Designing a minibinder against a bacterial biofilm growth-associated repressor

Target sequence: MIETESAAEMLKAFSHPTRLSILQELLAGPKCVTDLEELLPVRQANLSQHLCVLRNANLVDFAQEGALRCYYLARPRLVGDMLKLLGREEPVIKRSPAQLKADKQRLEKARQRQAGSNSQTQHSPCKSSST

Starting binder, 87 residues: SIAGLSAGEVKATILEAAALIERYANQDDAEAFYRQYRRFRRYYRYYAAHFGDDDPELLRLKARVHRRREDMSRRVWNRIQRKAAQQ

The two are predicted to dock like this:
Amino acid sequence: MIETESAAEMLKAFSHPTRLSILQELLAGPKCVTDLEELLPVRQANLSQHLCVLRNANLVDFAQEGALRCYYLARPRLVGDMLKLLGREEPVIKRSPAQLKADKQRLEKARQRQAGSNSQTQHSPCKSSST
Amino acid sequence: SIAGLSAGEVKATILEAAALIERYANQDDAEAFYRQYRRFRRYYRYYAAHFGDDDPELLRLKARVHRRREDMSRRVWNRIQRKAAQQ
């Protein structure tokens, strides 16, 4: 069971194409700000804002070397797993009204067969929601 | 600034920045390296947008400068890690 409010706040940090691209670049290793500016099609001011959002969400942090600020993943396993899941291909399941009707009829027949072989309580098909 | 410069003048600045990038990489001067890298990038992008991105010399130089940036990035991170280990 996830904590839904905290999970939603963390997901907001992922929910931007530039921030996803930053995380992908940092998955390959730490990078200074100038490296990220080169690798990403984003203006420097916007990059700073995105890095701040990611840092506030504890997904990235930085170390200072002189005037240089170099970013790394603060939660590399979590970020790696999230990006892997987001890249997973899965077909969208769409069912016609006829397929949904056929599924209901099969379920009703299966319940009638189960009722004939077991002691049971009579149960009407659910009408509160349909898929 | 860049506006009003000829293709030759912009290219000369790209070449100058690349030479300084090489110099500061050899001196292991990361701050100076990244200053010249940003200058290189700015002038290179202007040149490509206004004069085309098909000059073989500039294409080879871009590839070399990109490899230098990757190496500098690794060297900076290695220094950060070494300093942390000696705390």

The site on the repressor has two parts. A helical stretch presents T34 and the acidic D35, E37 and E38. Beside it, strands and loops carry P30, C32, A63, A67, L68, C70 and Y72, a mostly nonpolar surface with one more acid, E65. The binder's second helix lies mainly along the helical stretch, while its third helix reaches across both parts.

Every structure and binding effect described here is predicted by computation, and none is measured. Each mutant is made from the current lead and compared with it, beginning with the starting binder. Mutations always refer to binder residues.

1. Suppose we need a binder at least as good as the current lead. Does R38M clear that bar? Prediction: No, it falls short. R38, on the binder's second helix, hydrogen bonds to the target's T34. Methionine still rests against T34 but cannot form the same bond with its hydroxyl. Nonpolar contact seems a poor exchange for the polar one, and R38 stays.

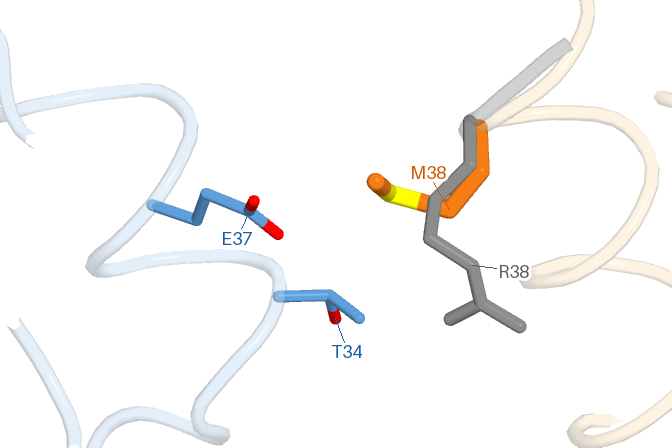
R38M near the target's T34 and E37, with the old side chain in gray, the new one in orange and target residues in blue. In every panel, a dashed line is a polar contact in that particular model; a bond that most other predictions lack is treated as absent in the text.

2. What is the verdict on R69Y: tighter, looser or the same binding? Prediction: Much looser. R69, on the binder's third helix, lies against the target's D35 and E38 and forms a salt bridge with D35. The tyrosine mutant has no reliable modelled placement on the target, so its contacts cannot be read. Removing a positive charge between two acids is a likely cause.

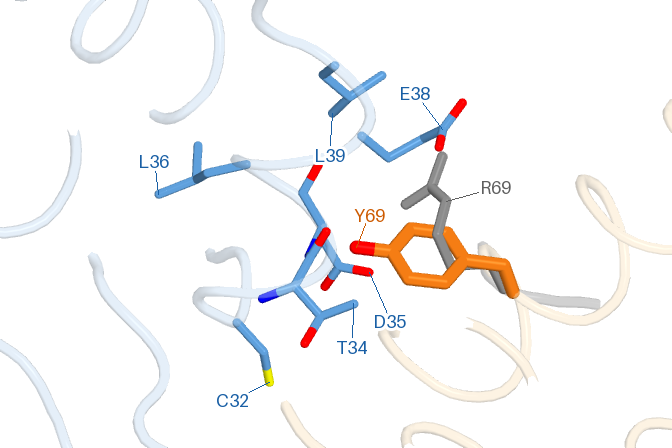
R69Y, overlaid on the earlier design's pose, with the target's C32, T34, D35, L36, E38 and L39.

3. How does K83F look for binding? Prediction: Very poor, with a steep decline. K83, near the end of the binder's third helix, forms a salt bridge with the target's E65. Phenylalanine has no charge to offer that acid, and the mutant's position on the target becomes uncertain. The charge pair may matter even at the edge of the interface.

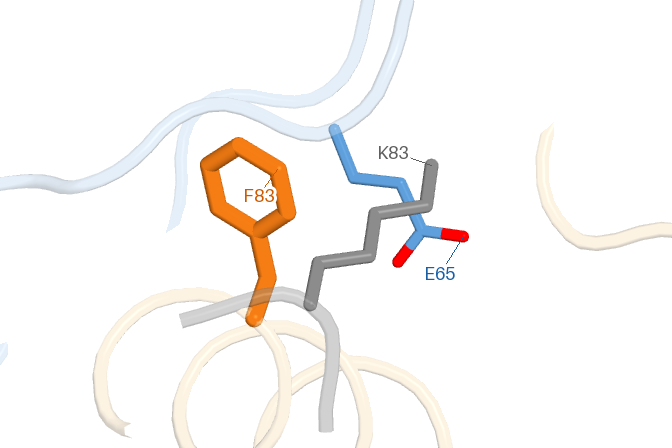
K83F beside the target's E65.

4. Does Y37L at least equal the current lead? Prediction: Yes, it roughly matches it. Y37, on the binder's second helix, touches the target's T34 and E38 and hydrogen bonds to E38. Leucine keeps only the packing against E38, and the binder's R38 also loses its bond to T34. That these losses cost so little suggests the tyrosine is dispensable, but with no gain the mutation is not kept.

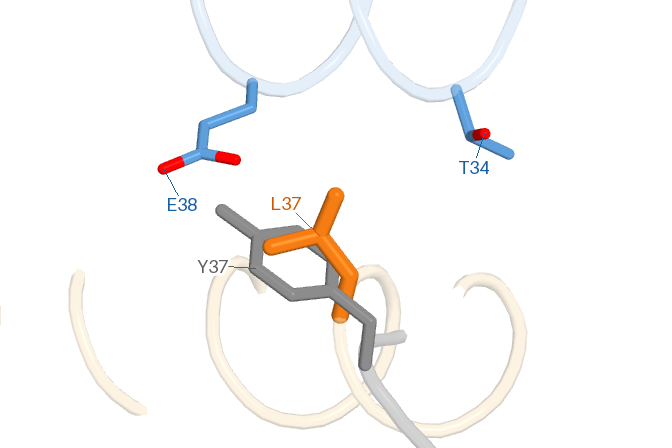
Y37L with the target's T34 and E38.

5. Is binding tighter, looser or unchanged with H66S? Prediction: Tighter. Neither histidine nor serine at this third-helix position keeps a steady contact with the target. The difference appears one turn away, where the binder's K62 gains a salt bridge with the target's E38. The smaller side chain may give the lysine room to reach the acid. The H66S mutant becomes the current lead.

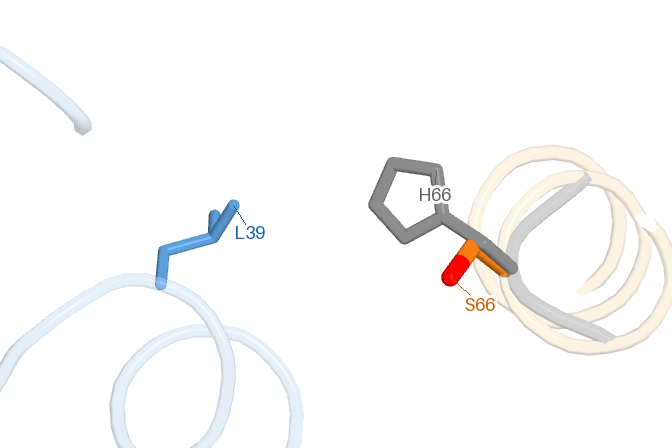
H66S near the target's L39.

6. What are the prospects for R41I? Prediction: Poor, as binding deteriorates. In this lead, R41 on the binder's second helix packs against the target's E37 and E38, hydrogen bonds to the E37 backbone and forms a salt bridge with E38. Isoleucine retains only the packing on E38. The binder's R45 picks up a bond to the E38 backbone, apparently too little to compensate, and the lead keeps R41.

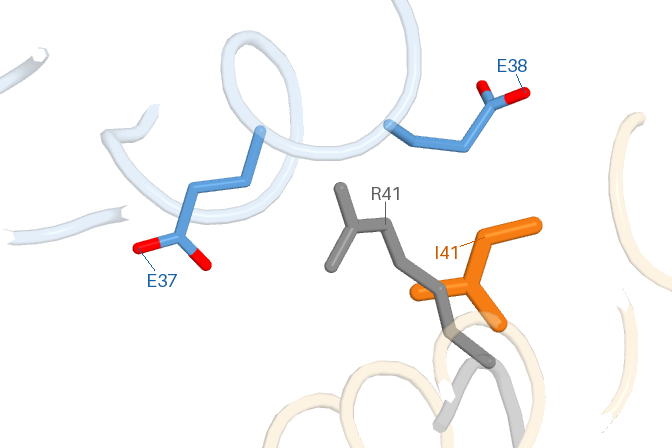
R41I with the target's E37 and E38.

7. Does R45K hold the standard set by the current lead? Prediction: Yes, it is about level. R45, further along the binder's second helix, only grazes the target's E37, E38 and L40, and lysine makes no lasting contact. The swap preserves the charge and gives up little, which probably explains the lack of effect. R45 stays.

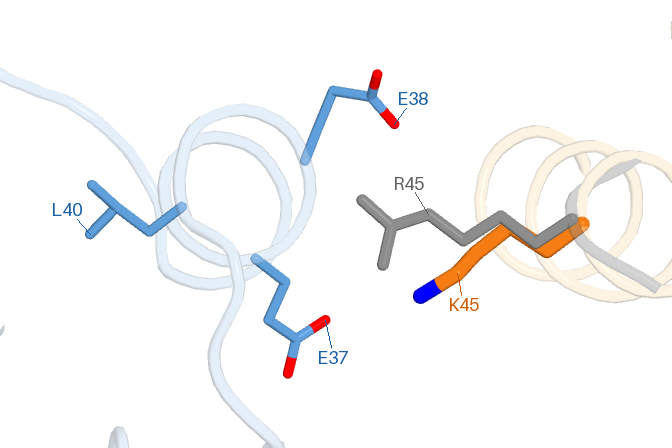
R45K near the target's E37, E38 and L40.

8. Which way does Y37M move binding, if at all? Prediction: It tightens it. Like leucine, methionine packs on the target's E38 while giving up the tyrosine's hydrogen bond and its contact with T34. This time, however, the binder's R38 is not seen to lose its bond to T34, and its R45 gains one to the backbone of the target's E37. A flexible, unbranched side chain may let the helix settle better than a ring or a branch does. Y37M joins H66S in the current lead.

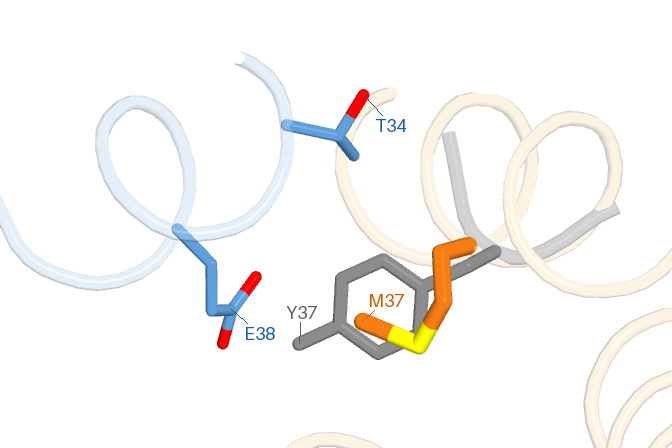
Y37M with the target's T34 and E38.

9. How does R41I look with M37 in place? Prediction: Promising, as binding improves. In this lead the binder's R41 has no salt bridge or hydrogen bond to lose and merely rests on the target's E37. Isoleucine packs against both E37 and E38, whose side chains have nonpolar stems beneath their charged tips. Elsewhere on the binder, M37 reaches the target's T34, S66 hydrogen bonds to E38, and R69 adds a salt bridge with E38.

The same mutation fell short in mutant 6, probably because the arginine was then doing more work. A substitution's value can depend on its neighbours. R41I is carried forward with H66S and Y37M.

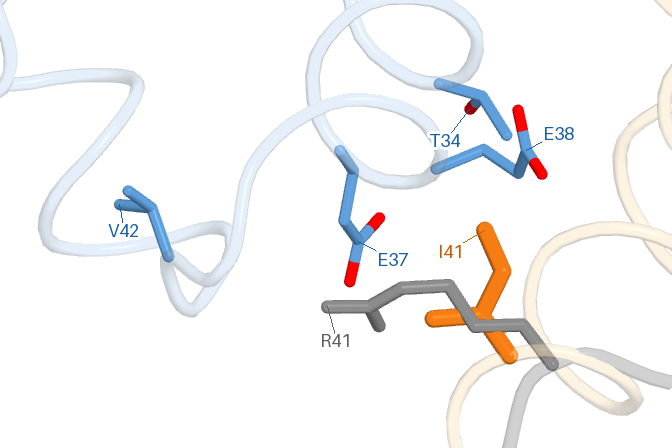
R41I with the target's T34, E37, E38 and V42.

10. We still want nothing weaker than the current lead. Does I41F qualify? Prediction: No, it falls below it. Phenylalanine touches the target's E38 but loses isoleucine's contact with E37. The binder's M37 and K62 both let go of E38, and its R45 trades a backbone bond with the target's L40 for one with E38. The ring seems too bulky to fit without disturbing the surrounding contacts, so I41 stays.

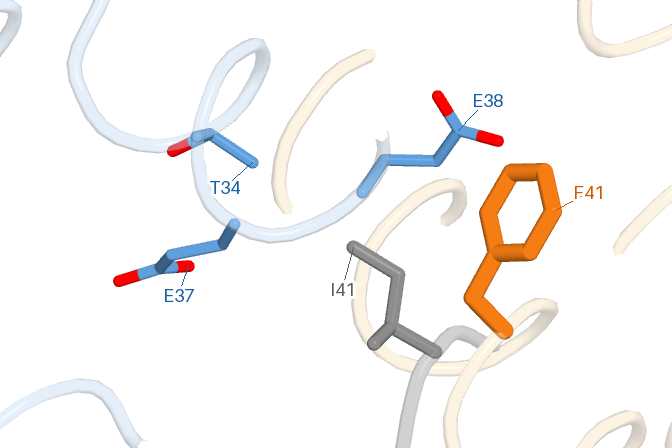
I41F with the target's T34, E37 and E38.

11. Tighter, looser or the same: where does E31W land? Prediction: Looser. E31, early in the binder's second helix, hydrogen bonds to the backbone of A67 in a target loop. Tryptophan leans on A67 without making that bond. As at binder position 38, packing does not appear to repay the loss of a specific polar contact.

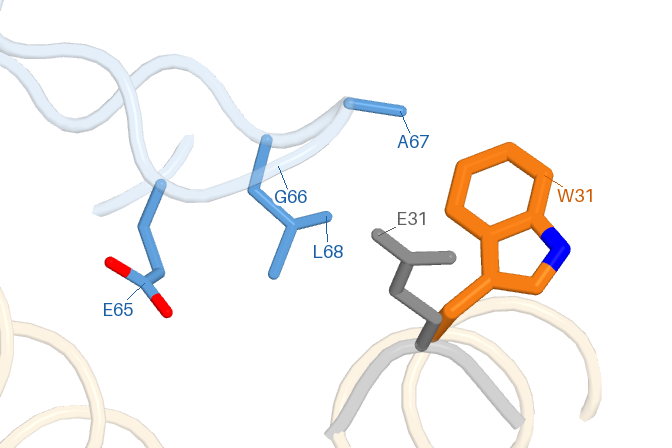
E31W beside the target's E65, G66, A67 and L68.

12. What is the outlook for R45M? Prediction: Unfavorable, with weaker binding. The binder's R45 now hydrogen bonds to the backbones of the target's E37, L40 and V42, where the helix gives way to a loop. Arginine's tip is well suited to gathering several backbone carbonyls. Methionine cannot donate such bonds and makes no steady contact. The harmless lysine swap in mutant 7 came before R45 had this role, so it does not show that lysine would serve now.

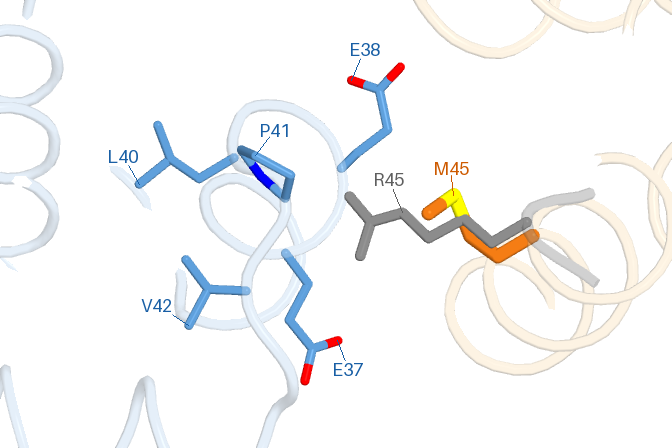
R45M with the target's E37, E38, L40, P41 and V42.

13. Is M37R at least as good as the current lead? Prediction: No, it falls far short. The binder's M37 packs on the target's T34 and E38. Arginine keeps the E38 contact and adds a salt bridge there, but leaves T34. The binder also loses the packing of R38 on T34, that of I41 on E37, and the bond from R45 to the L40 backbone. The target's E38 already pairs with the binder's K62 and R69, so another positive charge may add little while unsettling the helix's fit.

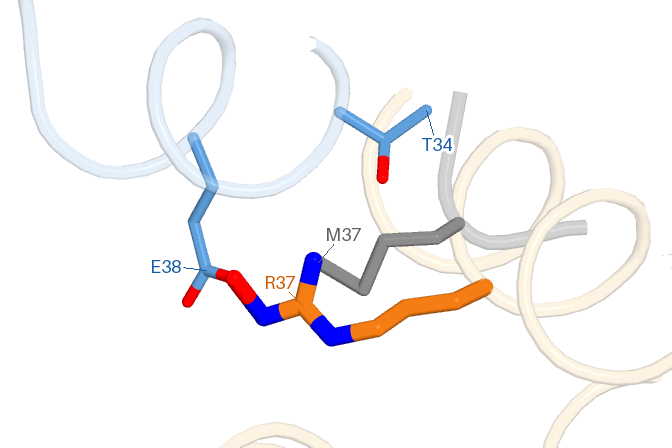
M37R with the target's T34 and E38.

14. Does R69D tighten binding, loosen it or leave it alone? Prediction: It loosens it greatly. The binder's R69 now forms salt bridges with the target's D35 and E38 and packs against both, as well as L39. Aspartate loses all of this and pairs with the target's K31 instead. The binder's Y34 comes away from D35 and its E31 loses the bond to A67, while new packing appears at the target's C32, E38 and R43. Repulsion by the acids probably shifts the interface. Together with R69Y, this points to a need for positive charge here.

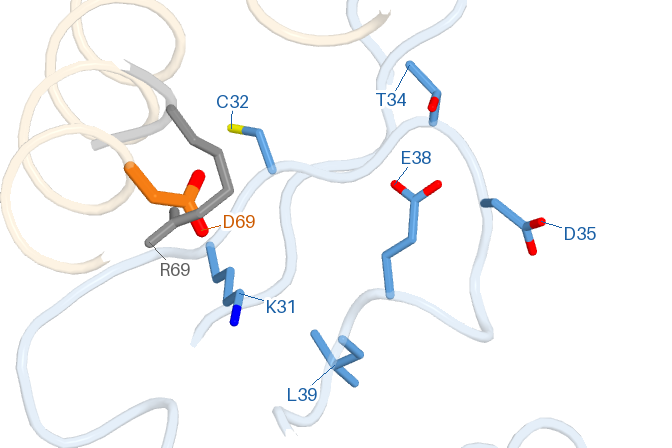
R69D with the target's K31, C32, T34, D35, E38 and L39.

15. How does W77F fare for binding? Prediction: Poorly, as binding declines. W77, on the binder's third helix, spreads over the target's P30, A63, C70 and Y72. Phenylalanine reaches only P30. Both are aromatic, so the broader double ring of tryptophan is probably what covers this patch.

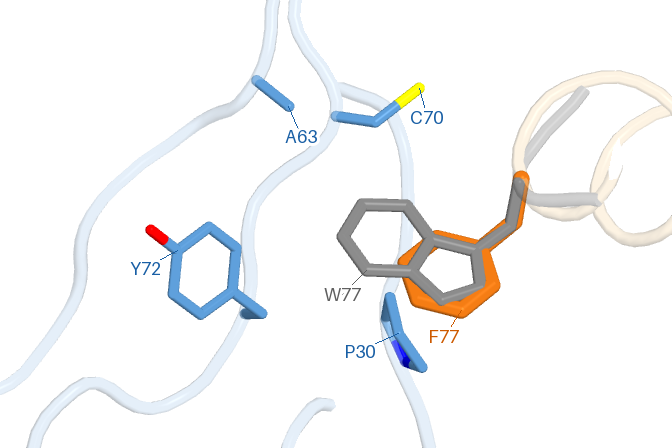
W77F with the target's P30, A63, C70 and Y72.

16. Does I80N meet the bar of the current lead? Prediction: No, it misses by a wide margin. I80, a turn beyond W77 on the binder, packs against the target's A63, E65 and C70. With asparagine, no dependable bound arrangement emerges. A polar amide is likely ill suited to this largely nonpolar contact, and I80 stays.

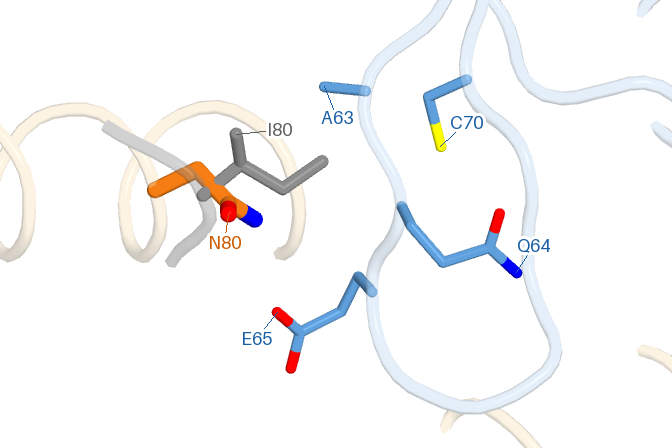
I80N, overlaid on the earlier design's pose, with the target's A63, Q64, E65 and C70.

The best design overall is mutant 9, which combines Y37M, R41I and H66S. It is predicted to bind far better than the starting binder, and its interface is modelled with confidence.

Final sequence: SIAGLSAGEVKATILEAAALIERYANQDDAEAFYRQMRRFIRYYRYYAAHFGDDDPELLRLKARVSRRREDMSRRVWNRIQRKAAQQ

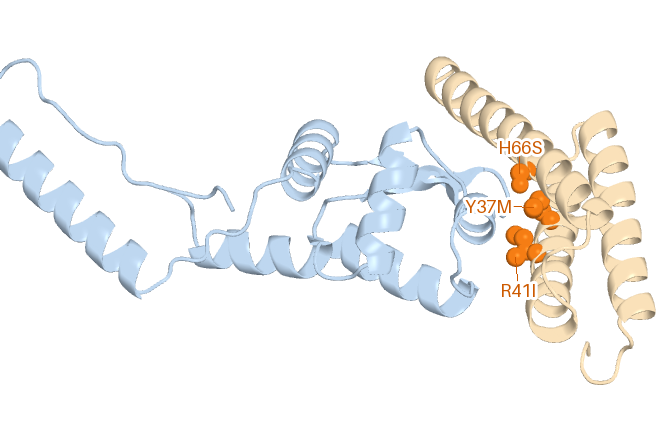
The whole final complex, with the target in pale blue, the binder in pale orange and the side chains that differ from the start as orange spheres.

What does this target want from a binder? The predictions favor positive charge at particular places: arginine at binder position 69 between the target's D35 and E38, and lysine at 83 beside E65. The binder's K62 and R79 also pair with E38 and E65, though neither was mutated. A small serine at 66 is preferred to histidine, perhaps because it opens access to E38.

On the binder's second helix, the predictions favor moderately sized nonpolar side chains against the target's T34, E37 and E38: methionine at 37 and, once that is present, isoleucine at 41. Around them they favor hydrogen bonds, from the binder's E31 to the A67 backbone, R38 to T34, and R45 to the backbone of E37, L40 and V42. Over the target's nonpolar patch around A63 and C70, they favor tryptophan at 77 and isoleucine at 80.

The changes predicted to cost most are removing the positive charge at 69 or 83, adding one at 37, and putting a polar side chain at 80. Also best avoided are a bulky ring at 41, a smaller ring at 77, and nonpolar replacements for the hydrogen bonders at 31, 38 and 45.